The target was an SRPBCC domain-containing protein from Solimonas, and the sequence used may represent a single domain of it.

Target sequence: MAGVLACSAAQAEVVSQTAAGFDIEQRLSLKAEPAKVYDALTDIGRWWNPQHSYSGEAARLHLDARAGGCFCETLADGGSVQHATVIFADRPKLLRLAGALGPLQTMGVSAVLDWALQPTADGTALLMHYRVGGYASTPFEVLAPAVDAVLDEQMQRLKSYVETGKP

The site was a largely nonpolar, mostly helical surface with a few acidic residues and adjoining loops. The binder was a nanobody, numbered here sequentially along its chain.

Starting binder: QVQLQESGGGLVEAGGSLRLSCLGSGLISRILAVGWFRQAPGKEREFVASITSIKGITNYADSVKGRFTISRDNAKNTVYLQMSSLKPEDTAVYYCAGLLPGEGLVWGQGTQVTVSS

Predicted starting complex, target first:
């Protein structure tokens, strides 16, 4: 046995961090064509971990994949959450959202979540960036690695959903 | 509610070692990351190290890289800061803090570390 198995699941990293903000980059190889991966991306309630939502219920998450569309969540009491707005949708190549996710929502940041898809011999290469800038009440040294870890979990759930039907 | 309690501070000679502990209680499953910070007299509180709850990703201030190690024991609900090769410049009150969704950082009370020359 060679003693090392190549793990191509994801590369997840805070690639830049300054006083002004941070940039998270994640790379994922998926065994499916770009159109299937893109459609899974937009079916966000099927793979997003509901522990990282306000309602705790995946069925309450919805993404309308068109410019101006909402990544939104309904609450049991009749309330609602806008997690992000779609600012660029070009199936099956690109989905870009603007929104401060999770702990960032109550801060004074601007944030852009970018998913770019390229076909490969074995399926799709997905490149994610999450770029955040502005005022944050929590130091970026704590915030950025935590956000990166949560997003990496979501990307692994997407991969599992696409490749096995289960997140 | 989350509460954090530091322990393990004290007096140590330069070049020595000390391990700080940050014990969590309450709804600690909601913590996204734990960080260590320090504040020397007359100075601003500064970041030292952090560890994420998911996958245990660590990050360190440049001033402590190679000397300090942050780690976690989930069975004991405790985050540790192992400090080695201590310098007088490391003298400070050390605080742990937990990052919560929507609430930002929840702080412990602090523990004094004094490094004598």
């Amino acid at each position: 046995m060679a003693g090392v198995l190549a793990c191509s699941a994801a590369q997840a990293e805070v690639v830049s961090q300054t006083a002004a903000g941070f940039d998270i980059e994640q790379r994922l190889s998926l065994k499916a064509e770009p159109a299937k991966v893109y459609d899974a991306l937009t079916d966000i309630g099927r793979w997003w971990n509901p522990q990282h939502s306000y309602s705790g219920e995946a069925a309450r998450l919805h993404l309308d994949a068109r410019a101006g569309g909402c990544f939104c969540e309904t609450l049991a009491d009749g309330g609602s959450v806008q997690h992000a707005t779609v600012i660029f949708a070009d199936r099956p190549k690109l989905l870009r959202l603007a929104g401060a996710l999770g702990p960032l929502q109550t801060m004074g940041v601007s944030a852009v979540l970018d998913w770019a898809l390229q076909p490969t011999a074995d399926g799709t290469a997905l490149l994610m960036h999450y770029r955040v800038g502005g005022y944050a009440s929590t130091p970026f040294e704590v915030l950025a690695p935590a956000v990166d870890a949560v997003l990496d979990e979501q990307m692994q759930r997407l991969k599992s959903y696409v490749e096995t039907g289960k997140p | 509610q989350v509460q954090l309690q530091e322990s393990g501070g004290g007096l140590v000679e330069a070049g020595g070692s000390l391990r700080l502990s940050c014990l969590g209680s309450g709804l600690i499953s909601r913590i996204l990351a734990v960080g260590w910070f320090r504040q020397a007299p007359g100075k601003e509180r500064e970041f030292v190290a952090s560890i994420t709850s998911i996958k245990g990703i660590t990050n360190y201030a440049d001033s402590v890289k190679g000397r300090f190690t942050i780690s976690r024991d989930n069975a004991k609900n405790t985050v540790y800061l192992q400090m080695s090769s201590l310098k007088p410049e490391d003298t400070a009150v050390y605080y742990c803090a937990g990052l919560l969704p929507g609430e930002g950082l929840v702080w412990g009370q602090g523990t004094q570390v004094t490094v004598s020359s």

At the outset, the binder's framework and CDR2 lay along the target from P139 to D152, its CDR1 reached target P103, and its CDR3 met target T138, V142 and L143. All structures and binding effects described here are model predictions, and experiments might show otherwise.

The first candidate combined S50K and T52Y in CDR2. S50 had hydrogen-bonded to the backbone of target E141, and T52 had rested against target P145 and A146. Together, the mutations were a severe setback for predicted binding. No reliable pose emerged, perhaps because two small residues close to the helix had been replaced by bulky ones.

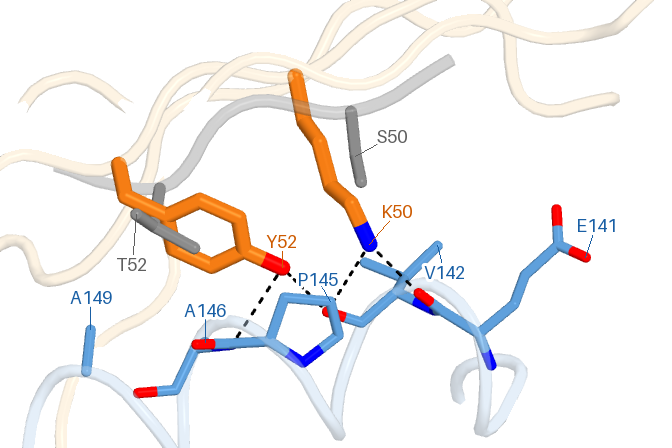
S50K and T52Y near target E141, V142, P145 and A146, with old side chains in gray, new ones in orange and target residues in blue. In every panel, a dashed line is a polar contact in that particular model; only those that persist from model to model count as bonds in the text.

The next candidate paired V34I in CDR1 with P101F in CDR3. V34 had made no consistent contact, and P101 had only grazed target P103. The computed outcome was an improvement, and both mutations were kept. I34 still lacked a stable contact, whereas F101 lay against target H52, S53, Y54 and G102. The aromatic ring's reach into this loop patch was the likelier cause, although the mutations were not tested separately.

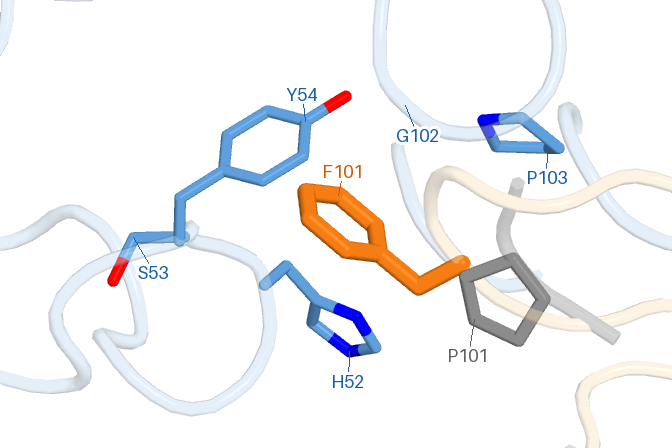
P101F with target H52, S53, Y54, G102 and P103.

K55G and F101P then replaced a CDR2 lysine that formed a salt bridge with target D152 and the newly introduced phenylalanine on the loop patch. The pair reduced predicted binding. G55 had no lasting contact, and P101 again merely brushed target P103. Either the lost charge pair or the lost aromatic packing could have been responsible.

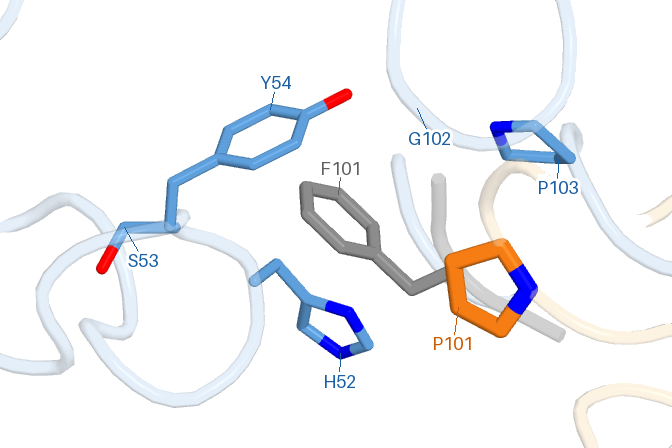
F101P beside target H52, S53, Y54, G102 and P103.

In CDR3, L99M and L105V altered a leucine contacting target P103, T138, V142 and L143 and another contacting T138. This candidate underperformed the running best in the model. M99 retained only target P103 and L143, V105 stayed on T138, and binder S50 picked up target V142. A flexible methionine may have fitted this nonpolar patch less well than a branched residue, but the valine could also have contributed.

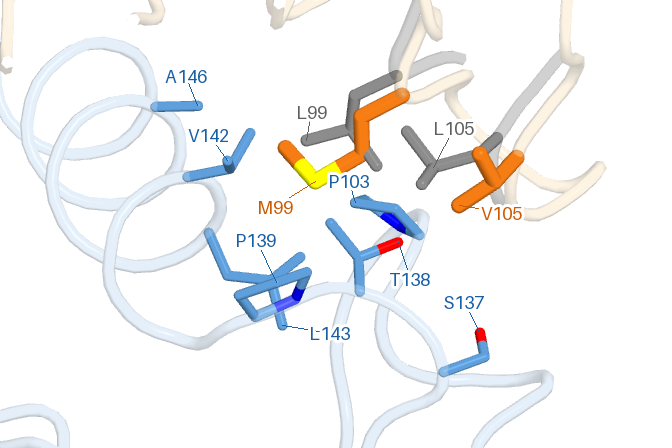
L99M and L105V among target P103, T138, P139, V142 and L143.

G102D added a side chain to the binder's CDR3, where glycine had lightly touched target Y54, G102, P103 and T106. Introducing it increased the predicted affinity, and it was carried forward. D102 packed against target Y54 without forming a salt bridge, so the benefit may have come from added contact or from a less flexible loop.

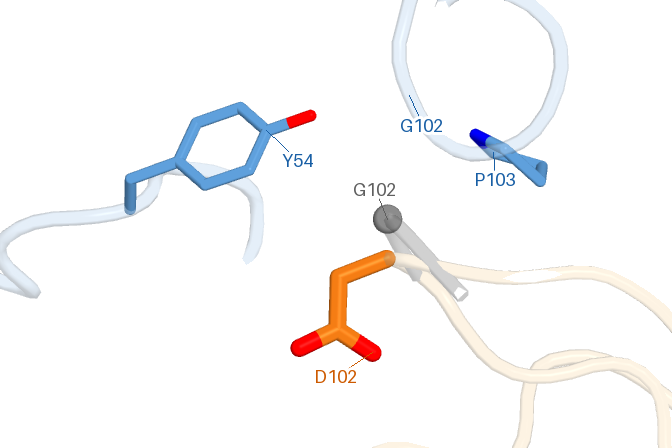
Binder mutation G102D with target Y54, G102 and P103.

The following candidate carried L32K in CDR1 and G104L in CDR3. L32 had rested on target P103, while G104 had scarcely reached target M107 and T138. The combination was a major setback for modelled binding, and it yielded no dependable pose. A charge against nonpolar proline would plausibly be costly, as would a leucine where the loop might need glycine's small size.

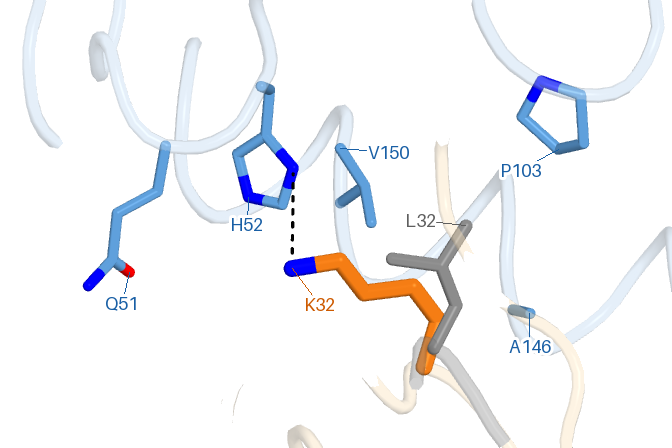
L32K near target Q51, H52, P103, A146 and V150.

I54L and L99V came next. In CDR2, I54 had covered target A149 and V150, while L99 had contacted target P103, T138, V142 and L143. Predicted binding improved, and this candidate became the running best. L54 extended to target E153, and V99 kept its predecessor's partners except T138. Elsewhere, binder L32 gained target V150, S50 gained V142, F47 lost V142, and L105 moved from T138 to M107. These shifts suggested that the shorter valine might let the binder settle differently against the helix.

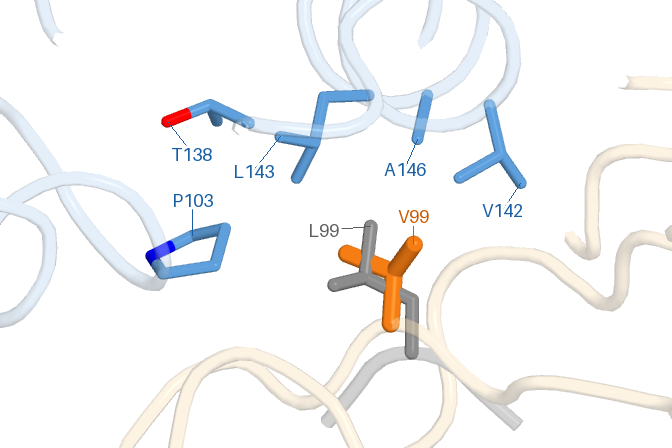
L99V with target P103, T138, V142, L143 and A146.

G35Q and K55R changed a CDR1 glycine that just reached target V142 and the lysine paired with target D152. The two sharply reduced predicted binding. R55 formed salt bridges with target D148 and D152 and touched A149, and Q35 pressed on target V142. However, binder V99 lost target V142 and L143, and L105 slipped from M107 to T138. The glutamine may have wedged the nonpolar surfaces apart, at a cost that extra charge pairing could not offset.

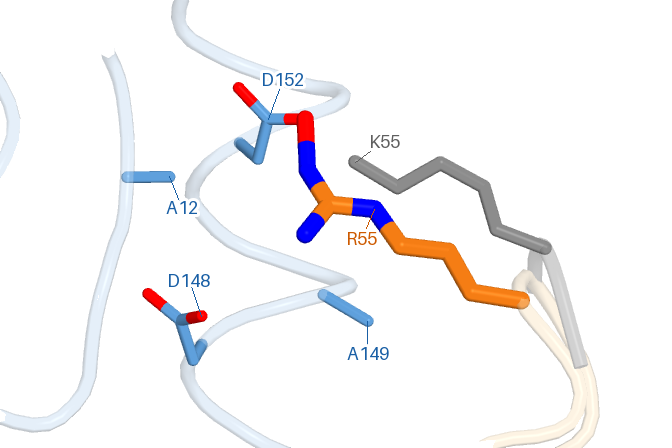
K55R near target D148, A149 and D152.

Another candidate replaced the same glycine beside target V142 through G35L and added T52M, where threonine had contacted target P145. It was predicted to fall far below the running best. The binder adopted a different pose, with L35 on target P145 and A146 and M52 on A149, V150 and E153. Even nonpolar bulk seemed hard to accommodate here, although neither position was enlarged alone.

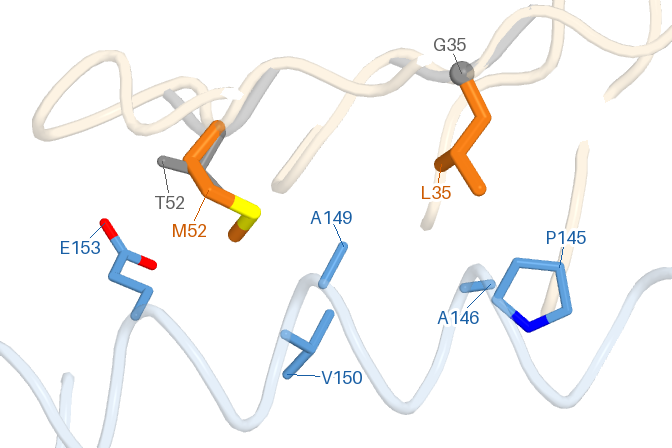
T52M and G35L with target P145, A146, A149, V150 and E153, the old binder being laid onto the new pose.

L105V was then tested by itself, at a point when the leucine lay against target M107 and P139. It decreased the expected affinity. V105 contacted target T138 instead, and binder F47 regained target V142. Leucine's longer reach probably suited this patch better, which may also explain part of the earlier decline with L99M and L105V.

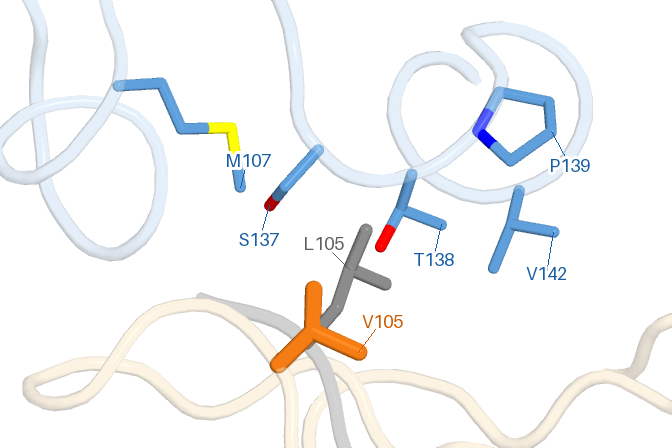
L105V among target M107, T138, P139 and V142.

L54I restored the original residue where leucine contacted target A149, V150 and E153. This was an essentially neutral change for predicted binding, and L54 was retained. Isoleucine touched the same residues, suggesting that either branched side chain served and that L99V had supplied most of the earlier paired gain.

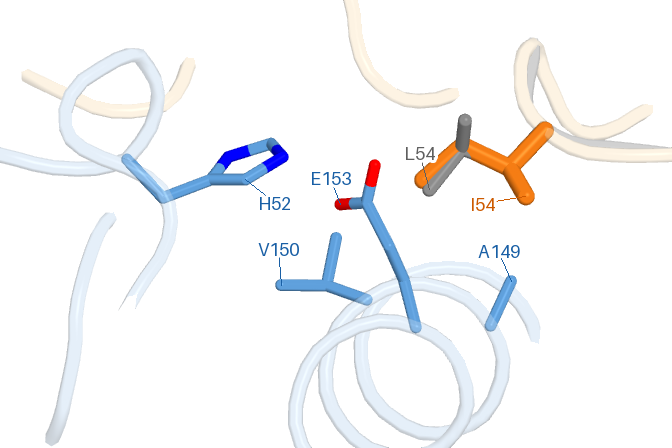
L54I beside target A149, V150 and E153.

D102Y exchanged the binder's aspartate on target Y54 for an aromatic residue. The computed outcome was little changed, so D102 stayed. Tyrosine also packed against target Y54. Since such different residues performed alike, the advantage over glycine probably came from having a side chain there and did not depend on negative charge.

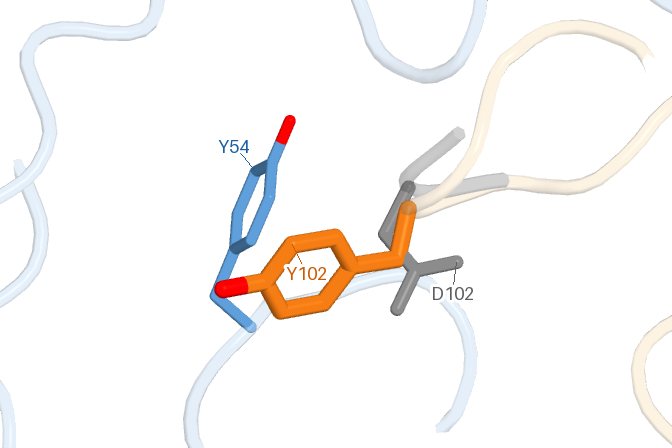
D102Y next to target Y54.

A33D placed a charge in CDR1, where alanine had lightly touched target V142 and A146. It greatly reduced modelled binding. D33 pressed against both residues, while binder V99 lost target L143, S50 lost V142, and L105 shifted from M107 to T138, although F47 recovered V142. The likely cost was burying a carboxylate against nonpolar side chains that offered it no partner.

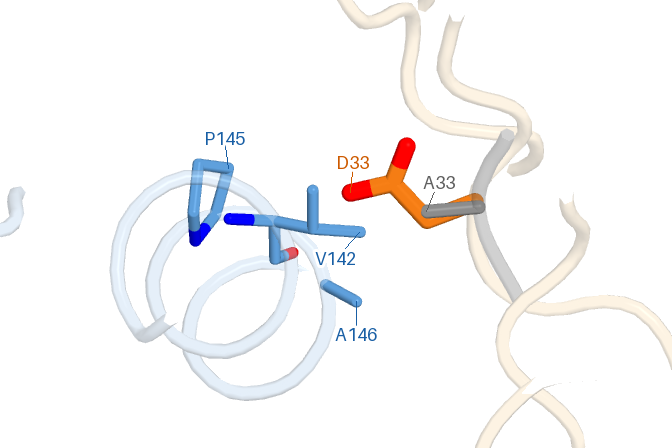
A33D facing target V142, P145 and A146.

R30Y replaced a CDR1 arginine that had marginal contact with target Q51 and S53. The binder bearing it performed much like the running best in the prediction, and R30 remained. Y30 made no persistent contact, implying that the arginine's interactions contributed little.

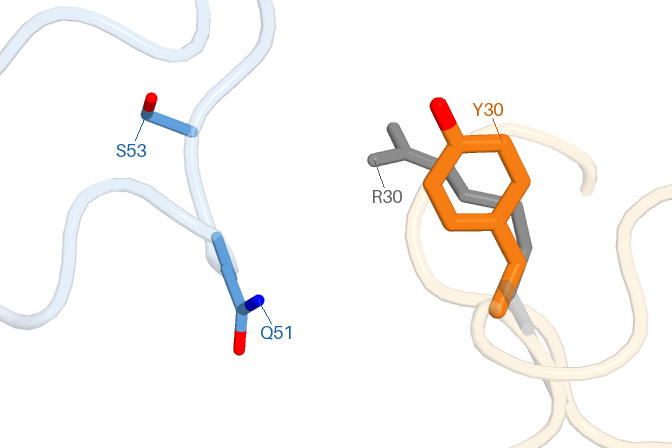
R30Y near target Q51 and S53.

L100V shortened a CDR3 residue that only skimmed target P103. Introducing it increased the predicted affinity, and it was kept. V100 was similarly peripheral, so the contacts did not explain the gain.

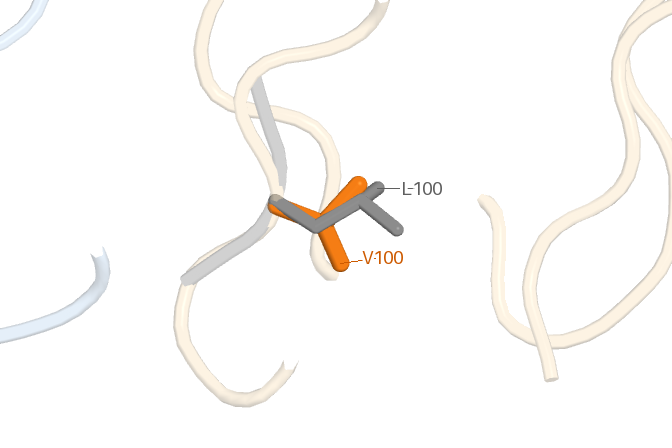
L100V, with no target residue close enough to be drawn.

This last candidate was the best overall, carrying V34I, I54L, L99V, L100V, P101F and G102D. Its predicted binding was far better than that of the starting nanobody, and its interface was modelled with confidence. In this structure, binder R30 also hydrogen-bonded to the backbone of target Q51 and S53, and L105 rested on target P139.

Final binder: QVQLQESGGGLVEAGGSLRLSCLGSGLISRILAIGWFRQAPGKEREFVASITSLKGITNYADSVKGRFTISRDNAKNTVYLQMSSLKPEDTAVYYCAGVVFDEGLVWGQGTQVTVSS

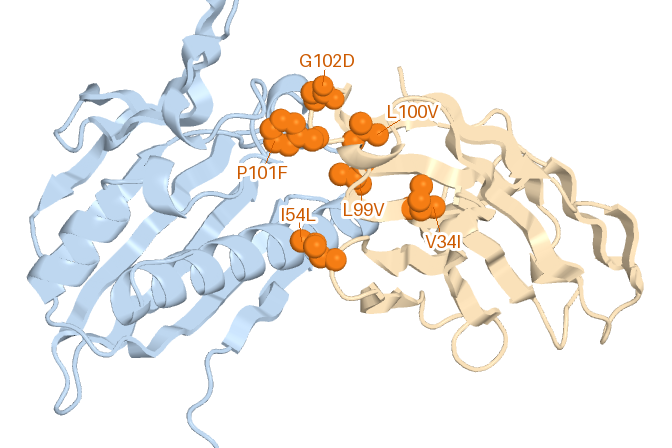
The final complex, with the target in pale blue, the binder in pale orange and the side chains that differ from the start as orange spheres.

Overall, the predictions favored a binder that covered this target's nonpolar surface with closely fitting side chains. At the center, that meant valine at binder position 99 against target P103, V142 and L143, with leucine preferred to valine at 105 near P139. Binder L32 covered target P103 and V150, and either leucine or isoleucine at 54 suited target A149, V150 and E153. Framework residues F37 and F47 remained against the target's P139 to V142 stretch, though they were never varied.

Around this center, the favored designs placed phenylalanine at binder position 101 on the target's H52 to Y54 loop, a side chain at 102 against target Y54, and lysine at 55 opposite target D152. Valine was preferred to leucine at binder position 100, for reasons that remained unclear, while position 30 tolerated substitution.

The predictions argued most directly against burying an acidic residue at binder position 33. They also disfavored candidates that added charge at 32 or bulk at 35, 50, 52 or 104, although those mutations were made only in pairs. Where the binder lay close to the target's helix, small residues appeared the safer choice.